The starting design is a 122-residue nanobody (VHH) set against a BD-FAE-like domain-containing protein from Blautia sp. An46. All structures and outcomes here are computed, so experiments might tell a different story.

Target sequence: MKSSTGENSEIQTAAHGQVDAGTRQIFYLWEEGNMPSETEYTENNGGYADDPGFRPTVRTFPVPEETEVKGAVLICAGGAFQYRSDQYEGTPVAEALSQRGYQSFVVDYRLRPYTQEEGALDLARAVRFVRSHGEEYGIDQEDIAVMGFSAYLFCIRNQGSFCRGI

Starting nanobody: QVQLQESGGGSVQAGGSLTLSCAASGYDYDRIFMGWFRQAPGKENEGVAAIHYDGDKTTYADSVKGRFTISRDNAKDTVYLRMNSLKPEDTAIYYCASLLIDSERHKIEMYWGQGTQVTVSS

The two are predicted to dock like this:
């Protein structure tokens, strides 16, 4: 894992983190050492967007205090499973939807050389995290949608929540 | 019942230009963005360009920056993709897509057009 600072010590995990539904937060989806994986990824020879130490996250984008909470959405930015096109399929979408009453969650799932199935595990973990904190986020279980773009269709299909992928 | 109707595809020689159109129809929606995605033979779908309705912000894939321009005509609920300096690598089926909130159902929805072929010969 490469980190430029000790800032990773401030990022909580989904299992043990304290949710503050009024602020943007970042959670590691898996406890260190507990990420399910069948892929051996030990060296990035310059061909992959993420280094071997990458840890999948969910980033939260809260509904503004004076806006009615209408539901929640998990967002998986596309990029041919080679990158996450956050600047037009992730953060700006989450910002727009949160302003409209949707507690929004951008999922930074694993990319190549991991398999799409491994990336799907990251999304499934993020869904469970959001479901387990429904009271804190002010949402019902049936008001959670999952959204994906481009080639992330396999991940969407395997999560159980309805979403129209690209 | 949002429908997206694409037009403007076709064949052109390298260095040429094409403009794609995507006309949206339907009522009672709050549109978040419209954009273009493409799929070349043997490749996965990729985003090309999008315009976000909050502030009319535009984004582009690195491979098309400087050559492609996305714009919209609010009166016609239509988005355009002007493609200049076309290369054989731009050959693909181009899909219009729109993310919106359906005002009557209060649901987040993504709609796709049928796709229009763009072929660039060397």
């Amino acid at each position: 894992m490469k980190s430029s600072t000790g800032e990773n010590s401030e990022i909580q995990t989904a299992a043990h983190g304290q949710v503050d539904a009024g602020t943007r937060q970042i959670f590691y989806l898996w406890e260190e050492g507990n990420m399910p994986s069948e892929t051996e990824y030990t060296e990035n020879n310059g061909g992959y967007a993420d280094d071997p130490g990458f840890r999948p996250t969910v980033r939260t984008f809260p509904v503004p205090e004076e806006t009615e909470v209408k539901g929640a959405v998990l967002i998986c930015a596309g990029g041919a499973f080679q990158y996450r096109s956050d600047q037009y399929e992730g953060t700006p979408v989450a910002e727009a939807l949160s302003q409209r009453g949707y507690q929004s969650f951008v999922v930074d799932y694993r990319l190549r050389p991991y398999t799409q199935e491994e990336g799907a595990l990251d999304l499934a973990r993020a869904v469970r995290f959001v479901r387990s904190h429904g009271e804190e986020y002010g949402i019902d279980q049936e008001d959670i949608a999952v959204m994906g773009f481009s080639a992330y269709l396999f991940c969407i299909r395997n999560q159980g929540s309805f979403c129209r992928g690209i | 019942q949002v429908q997206l109707q694409e037009s403007g595809g076709g064949s052109v020689q390298a260095g040429g230009s094409l403009t794609l159109s995507c006309a949206a129809s339907g009522y009672d929606y709050d549109r978040i963005f419209m954009g273009w995605f493409r799929q070349a033979p043997g490749k996965e779908n990729e985003g090309v360009a999008a315009i976000h309705y909050d502030g009319d912000k535009t984004t582009y894939a690195d491979s098309v920056k400087g050559r492609f321009t996305i714009s919209r005509d609010n009166a016609k609920d239509t988005v355009y993709l002007r493609m200049n300096s076309l290369k054989p690598e731009d050959t693909a089926i181009y899909y219009c897509a729109s993310l919106l909130i359906d005002s009557e159902r209060h649901k987040i929805e993504m709609y796709w057009g049928q796709g229009t072929q763009v072929t660039v010969s060397s």

Numbering runs sequentially along each chain, not by an antibody scheme. The nanobody lies across the target's helical residues from Y88 to R100. Binder D30 in CDR1 and D54 in CDR2 both form salt bridges with target R100, while binder H52 hydrogen-bonds to the backbone of target Y88. Binder I32 and the CDR3 residues L99, I101 and I108 cover a mostly hydrophobic patch made of target V73, V93, L97, Y102 and M147. Binder F33 and M110 meet target F149. Each step edits the working design, the best so far, and is judged against it.

Step 1. Binder R31, in CDR1, only grazes target R100. True or false: R31S would impair recognition of the target?

Prediction: True, and severely. The variant has no dependable pose, and the starting design stays. So faint a contact does not explain the loss, though the arginine may help shape its loop.

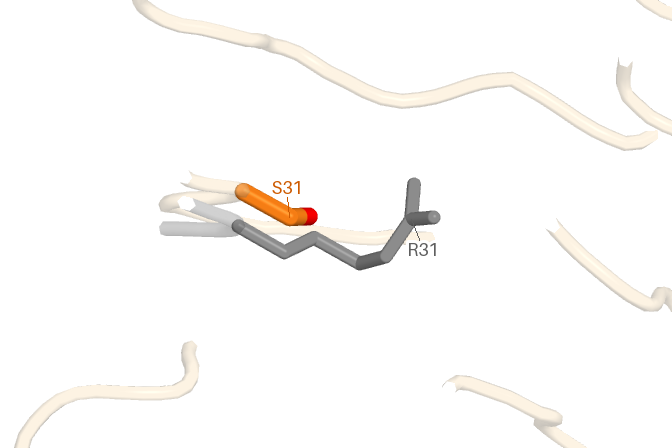
R31S, with no target residue near enough to draw; close-ups show the old side chain in gray, the new in orange and target residues in blue. Dashes in these pictures mark polar contacts in a single prediction; a bond that most other predictions lack is treated as absent in the text.

Step 2. Binder F33, in CDR1, rests against target F149. Does F33I disrupt the association?

Prediction: Yes, association is badly disrupted, and the edit is dropped. The model cannot place the binder with confidence. Isoleucine is hydrophobic too, but its branched shape probably cannot stand in for a flat ring.

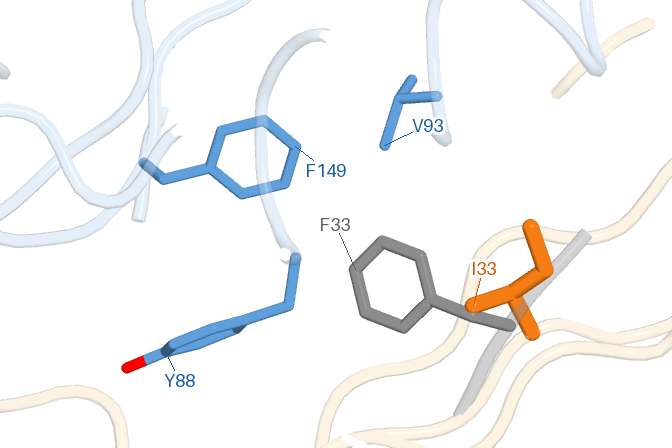
F33I laid onto the earlier pose, with target Y88, V93 and F149.

Step 3. Binder D30 lies against target R100 and forms a salt bridge with it. Could D30A boost affinity?

Prediction: No, it likely reduces binding sharply, so D30 stays. No reliable pose emerges. Alanine has no charge to offer the arginine, a plausible cause of the loss.

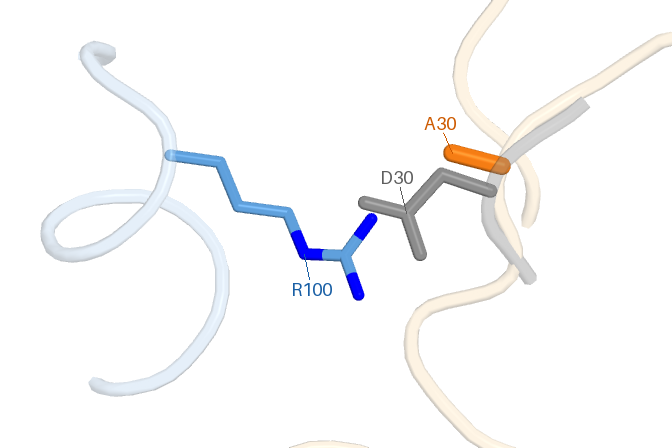
D30A beside target R100.

Step 4. Binder I101, in CDR3, touches target L97, R100 and Y102. If we introduce I101V, does binding go down?

Prediction: No, it goes up, and I101V enters the working design. Valine keeps only the contact with R100, while binder E44, in the framework, gains a hydrogen bond to target Q116. Shedding a methylene group may let the binder settle more comfortably, even though this position now touches less.

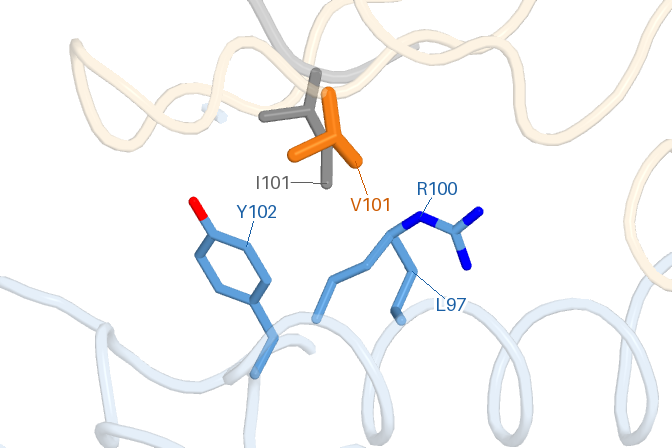
I101V with target L97, R100 and Y102.

Step 5. Consider F33Y, which adds a hydroxyl to the binder ring that meets target F149. Is it worth making?

Prediction: Probably not, as binding is expected to fall steeply. The pose becomes uncertain and F33 is retained. Aromatic character alone seems insufficient, perhaps because the hydroxyl finds neither room nor a partner.

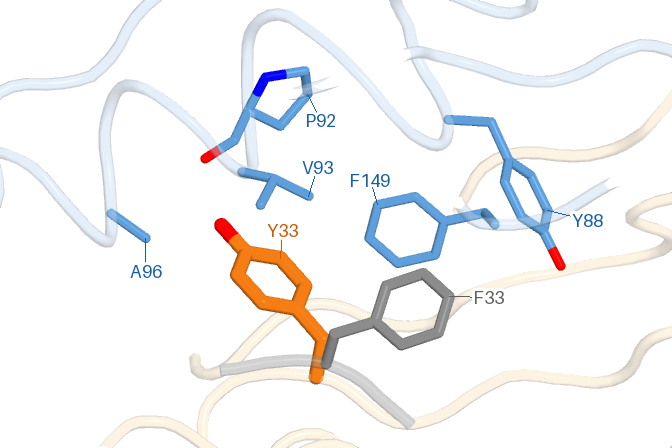
F33Y laid onto the earlier pose, with target Y88, P92, V93, A96 and F149.

Step 6. D30S puts a small polar side chain where the binder's aspartate pairs with target R100. It would impair recognition: true or false?

Prediction: True, recognition suffers greatly and the edit is set aside. No convincing arrangement of the two proteins is found. A hydroxyl can accept a hydrogen bond, but apparently cannot replace the charged carboxylate.

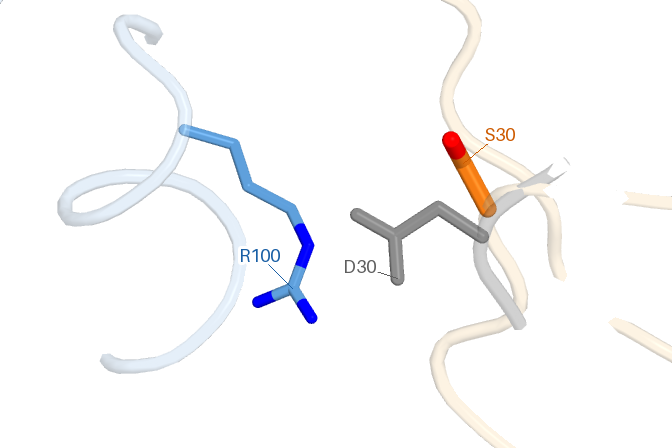
D30S laid onto the earlier pose, next to target R100.

Step 7. Binder D54, in CDR2, makes the other salt bridge to target R100. Does D54E disrupt the association?

Prediction: Yes, association weakens, so D54 stays. Glutamate keeps the bridge, but the binder shifts. Its H52 gains packing on target Y88, while its F37 loses contact with that tyrosine and its W36 and A49 lose their backbone hydrogen bonds to it. The longer side chain may preserve the charge pair at the expense of the fit around Y88.

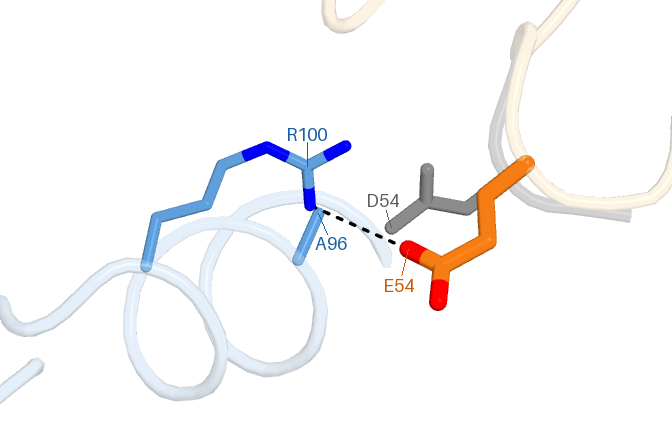
D54E with target A96 and R100.

Step 8. Binder A50, in CDR2, sits against target Y88. Could A50V strengthen binding?

Prediction: No, it likely weakens binding by a wide margin and is not kept. Valine still touches Y88, but the pose moves. Binder W36 loses its backbone hydrogen bond to Y88, binder F37 leaves target F149, and binder E44 loses its bond to target Q116. There seems to be too little space for two more methyl groups.

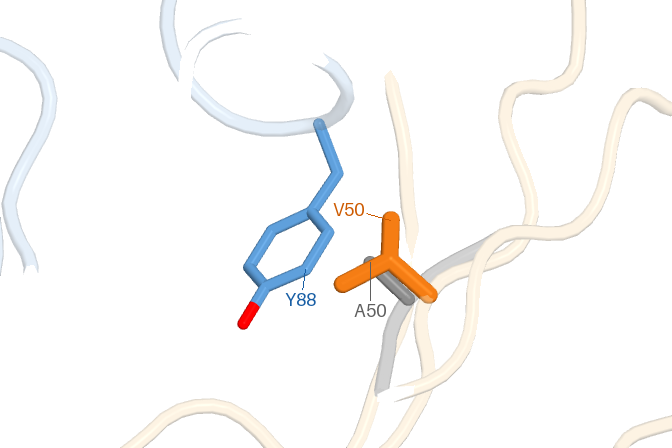
A50V beside target Y88.

Step 9. Binder H52 hydrogen-bonds to the backbone of target Y88 and leans on target P92. With H52F, does binding go down?

Prediction: Yes, it drops, and histidine remains. Phenylalanine contacts target P92 and V93 but has no ring nitrogen to make the hydrogen bond. The added hydrophobic contact apparently does not repay that loss.

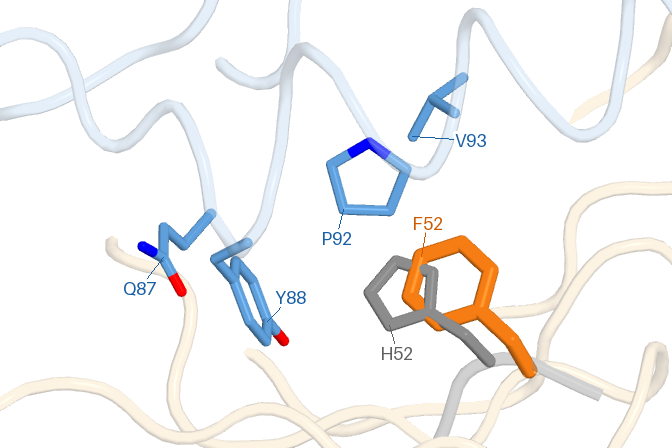
H52F with target Q87, Y88, P92 and V93.

Step 10. In the working design, binder H106 in CDR3 lies against target K70. Is H106I worth trying?

Prediction: Probably not. A large fall in binding is expected, and the edit is discarded. The model gives no trustworthy pose. A purely hydrophobic, branched residue may suit the lysine's surroundings poorly, or may alter the shape of CDR3.

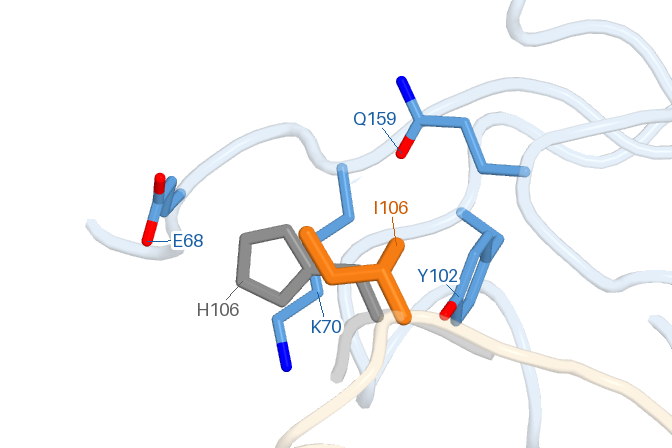
H106I with target E68, K70, Y102 and Q159.

Step 11. Binder V101 touches target R100, and V101D would put a negative charge there. True or false: this impairs recognition?

Prediction: True, and heavily, so valine stays. The binder no longer docks in a well-defined way. A nearby arginine does not guarantee a useful salt bridge. Isoleucine here also reached target L97 and Y102, which suggests a partly hydrophobic site where shielding a carboxylate from water is costly.

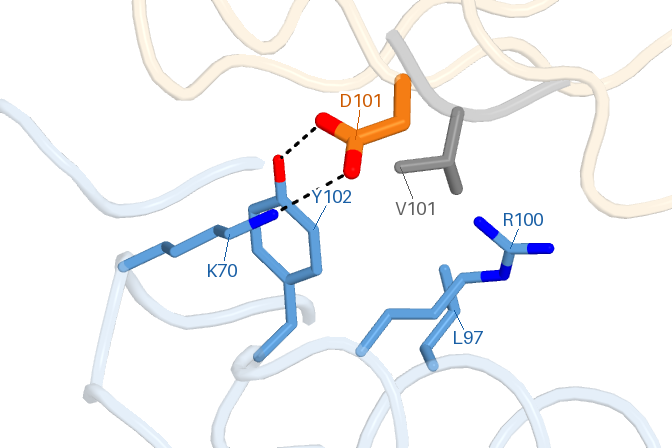
V101D with target K70, L97, R100 and Y102.

Step 12. F33V shrinks the binder side chain that rests on target F149. Does it disrupt the association?

Prediction: Yes, severely, and the working design is unchanged. Valine makes no consistent target contact and the binder shifts. Target Y88 loses its backbone hydrogen bonds from binder W36 and A49, along with its contact with binder A50. With isoleucine and tyrosine also faring poorly, phenylalanine's particular size and shape seem to support the surrounding interface.

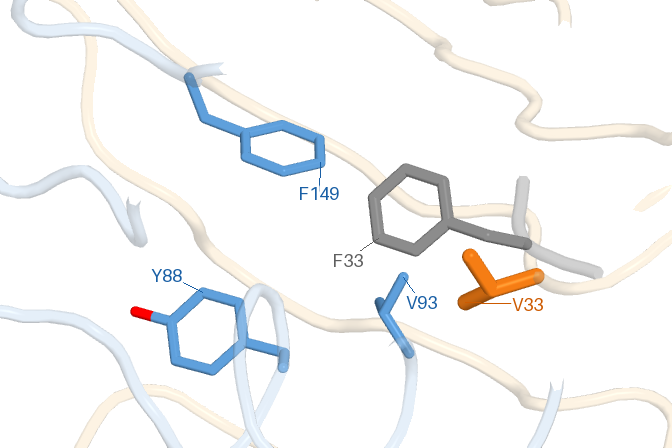
F33V with target Y88, V93 and F149.

Step 13. Binder I32, in CDR1, now nestles against target A96, L97 and R100. Could I32V raise affinity?

Prediction: No, it likely lowers affinity a great deal, so I32 is kept. The variant cannot be placed reliably. The same trim helps at binder position 101, but here the extra carbon may be needed to fill the space against the helix.

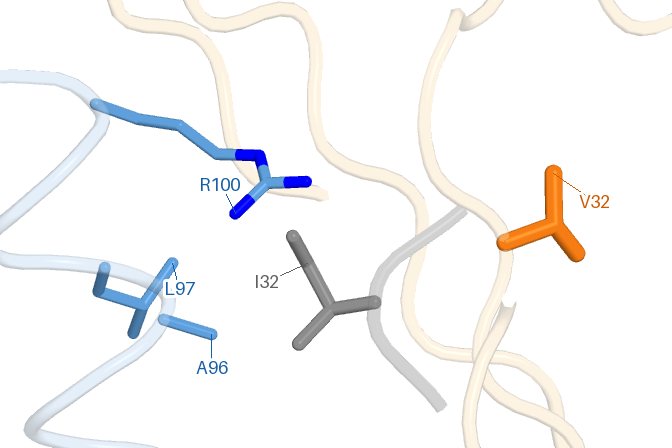
I32V laid onto the earlier pose, with target A96, L97 and R100.

Step 14. Suppose D30Q replaces the binder aspartate bridged to target R100 with a longer, neutral amide. Does binding go down?

Prediction: Yes, it drops far, and the edit is rejected. No pose stands out as credible. As with alanine and serine, the missing negative charge is the likeliest cause.

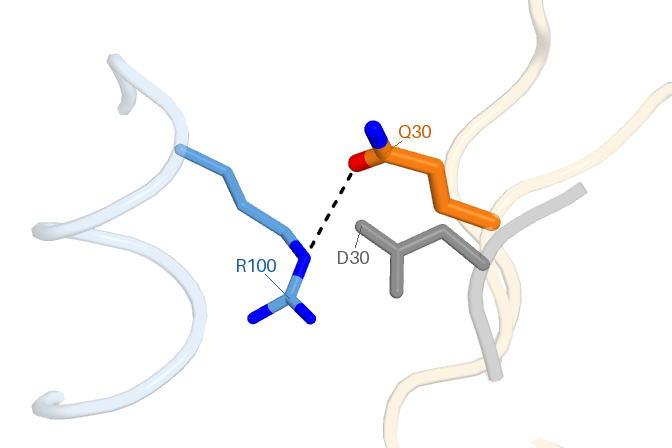
D30Q beside target R100.

Step 15. D30N keeps nearly the shape of the binder aspartate that pairs with target R100, but removes its charge. Is it worthwhile?

Prediction: Probably not, since much weaker binding is expected. D30 stays. Asparagine makes no salt bridge and only brushes R100. Because the two side chains are so alike in size, this is the clearest sign that charge matters here.

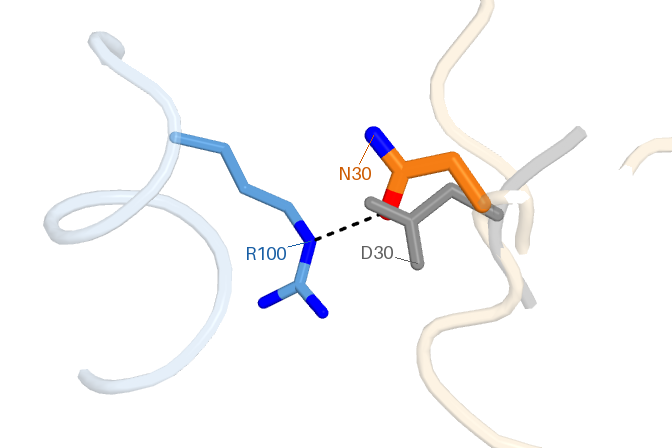
D30N beside target R100.

Step 16. I32Y puts a large ring where the binder's isoleucine meets target A96, L97 and R100. True or false: recognition would be impaired?

Prediction: True, greatly so, and isoleucine remains. The model settles on no dependable pose. Since both a smaller and a larger residue fare badly, this site probably demands a close steric match.

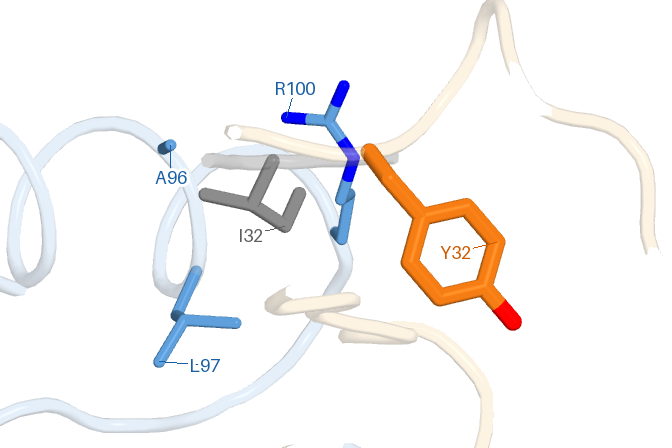
I32Y laid onto the earlier pose, with target A96, L97 and R100.

Step 17. In the working design, binder L99 in CDR3 contacts only target M147. Does L99I disrupt the association?

Prediction: No, association is promoted, and L99I joins I101V in the working design. Isoleucine keeps M147 and also reaches target V93 and F149. Moving the branch closer to the backbone seems to fit the same hydrophobic bulk better into this patch.

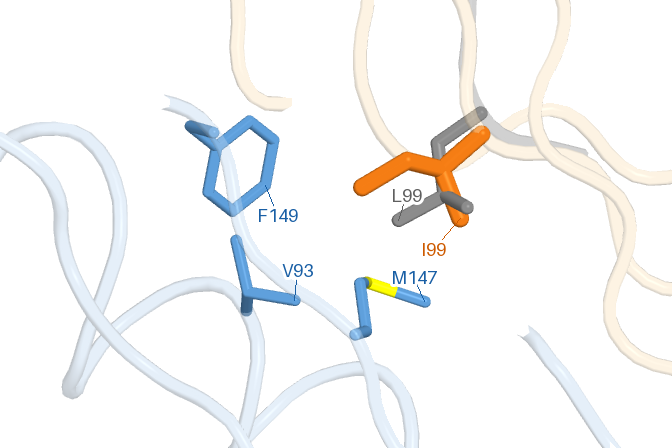
L99I with target V93, M147 and F149.

Step 18. With I99 in place, binder D30 still forms its salt bridge to target R100. Could D30N boost binding in this setting?

Prediction: No, it likely reduces binding, though less drastically than before, and it is not carried forward. Asparagine again makes only glancing contact with R100. Better packing at position 99 may cushion the loss of the charge pair without making up for it.

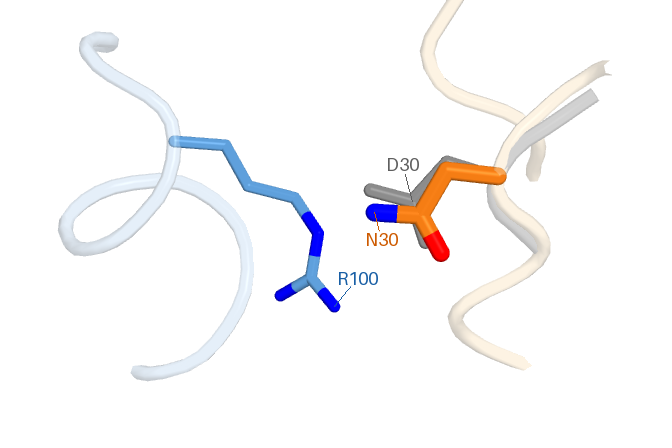
D30N in the I99 design, beside target R100.

The best design overall carries L99I and I101V. It is predicted to bind far better than the start, with moderate confidence in its modelled interface.

Final nanobody: QVQLQESGGGSVQAGGSLTLSCAASGYDYDRIFMGWFRQAPGKENEGVAAIHYDGDKTTYADSVKGRFTISRDNAKDTVYLRMNSLKPEDTAIYYCASILVDSERHKIEMYWGQGTQVTVSS

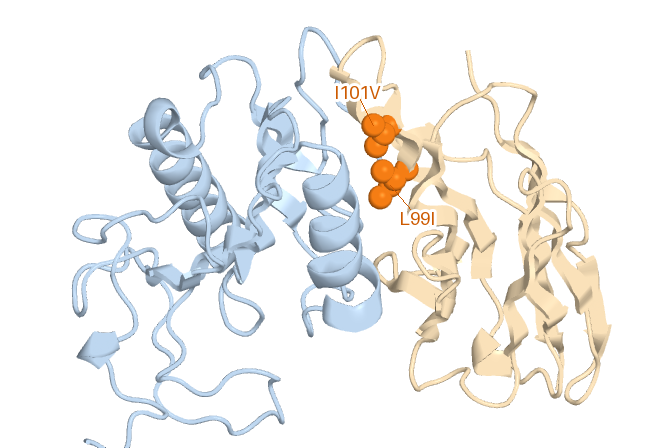
The whole final complex, with the target in pale blue, the binder in pale orange and the side chains that differ from the start as orange spheres.

The predictions favor a binder that meets target R100 with two short acidic side chains, D30 and D54, and covers the neighboring hydrophobic surface with closely fitted aliphatic ones. That means isoleucine at 32 against target A96 and L97, isoleucine at 99 against target V93, M147 and F149, and the smaller valine at 101. Around target Y88, they favor a small alanine at binder position 50 and a hydrogen-bonding histidine at 52. Binder H106, which touches target K70 and makes a backbone hydrogen bond to target Y102, is best kept. So are binder R31 and F33, although neither is among the final design's main contacts.

Other binder residues contribute in the final model but were never varied. I108 and M110 extend the hydrophobic cover, F37 meets target E89 and F149, and E44 pairs with target R112 and Q116.

The changes to avoid, by these predictions, are neutralizing binder D30, lengthening D54, enlarging A50, resizing I32, swapping either interface histidine for a hydrophobic residue, and placing an acid at 101. The modelled gains come from small adjustments to hydrophobic shape in CDR3 that leave both salt bridges to target R100 intact.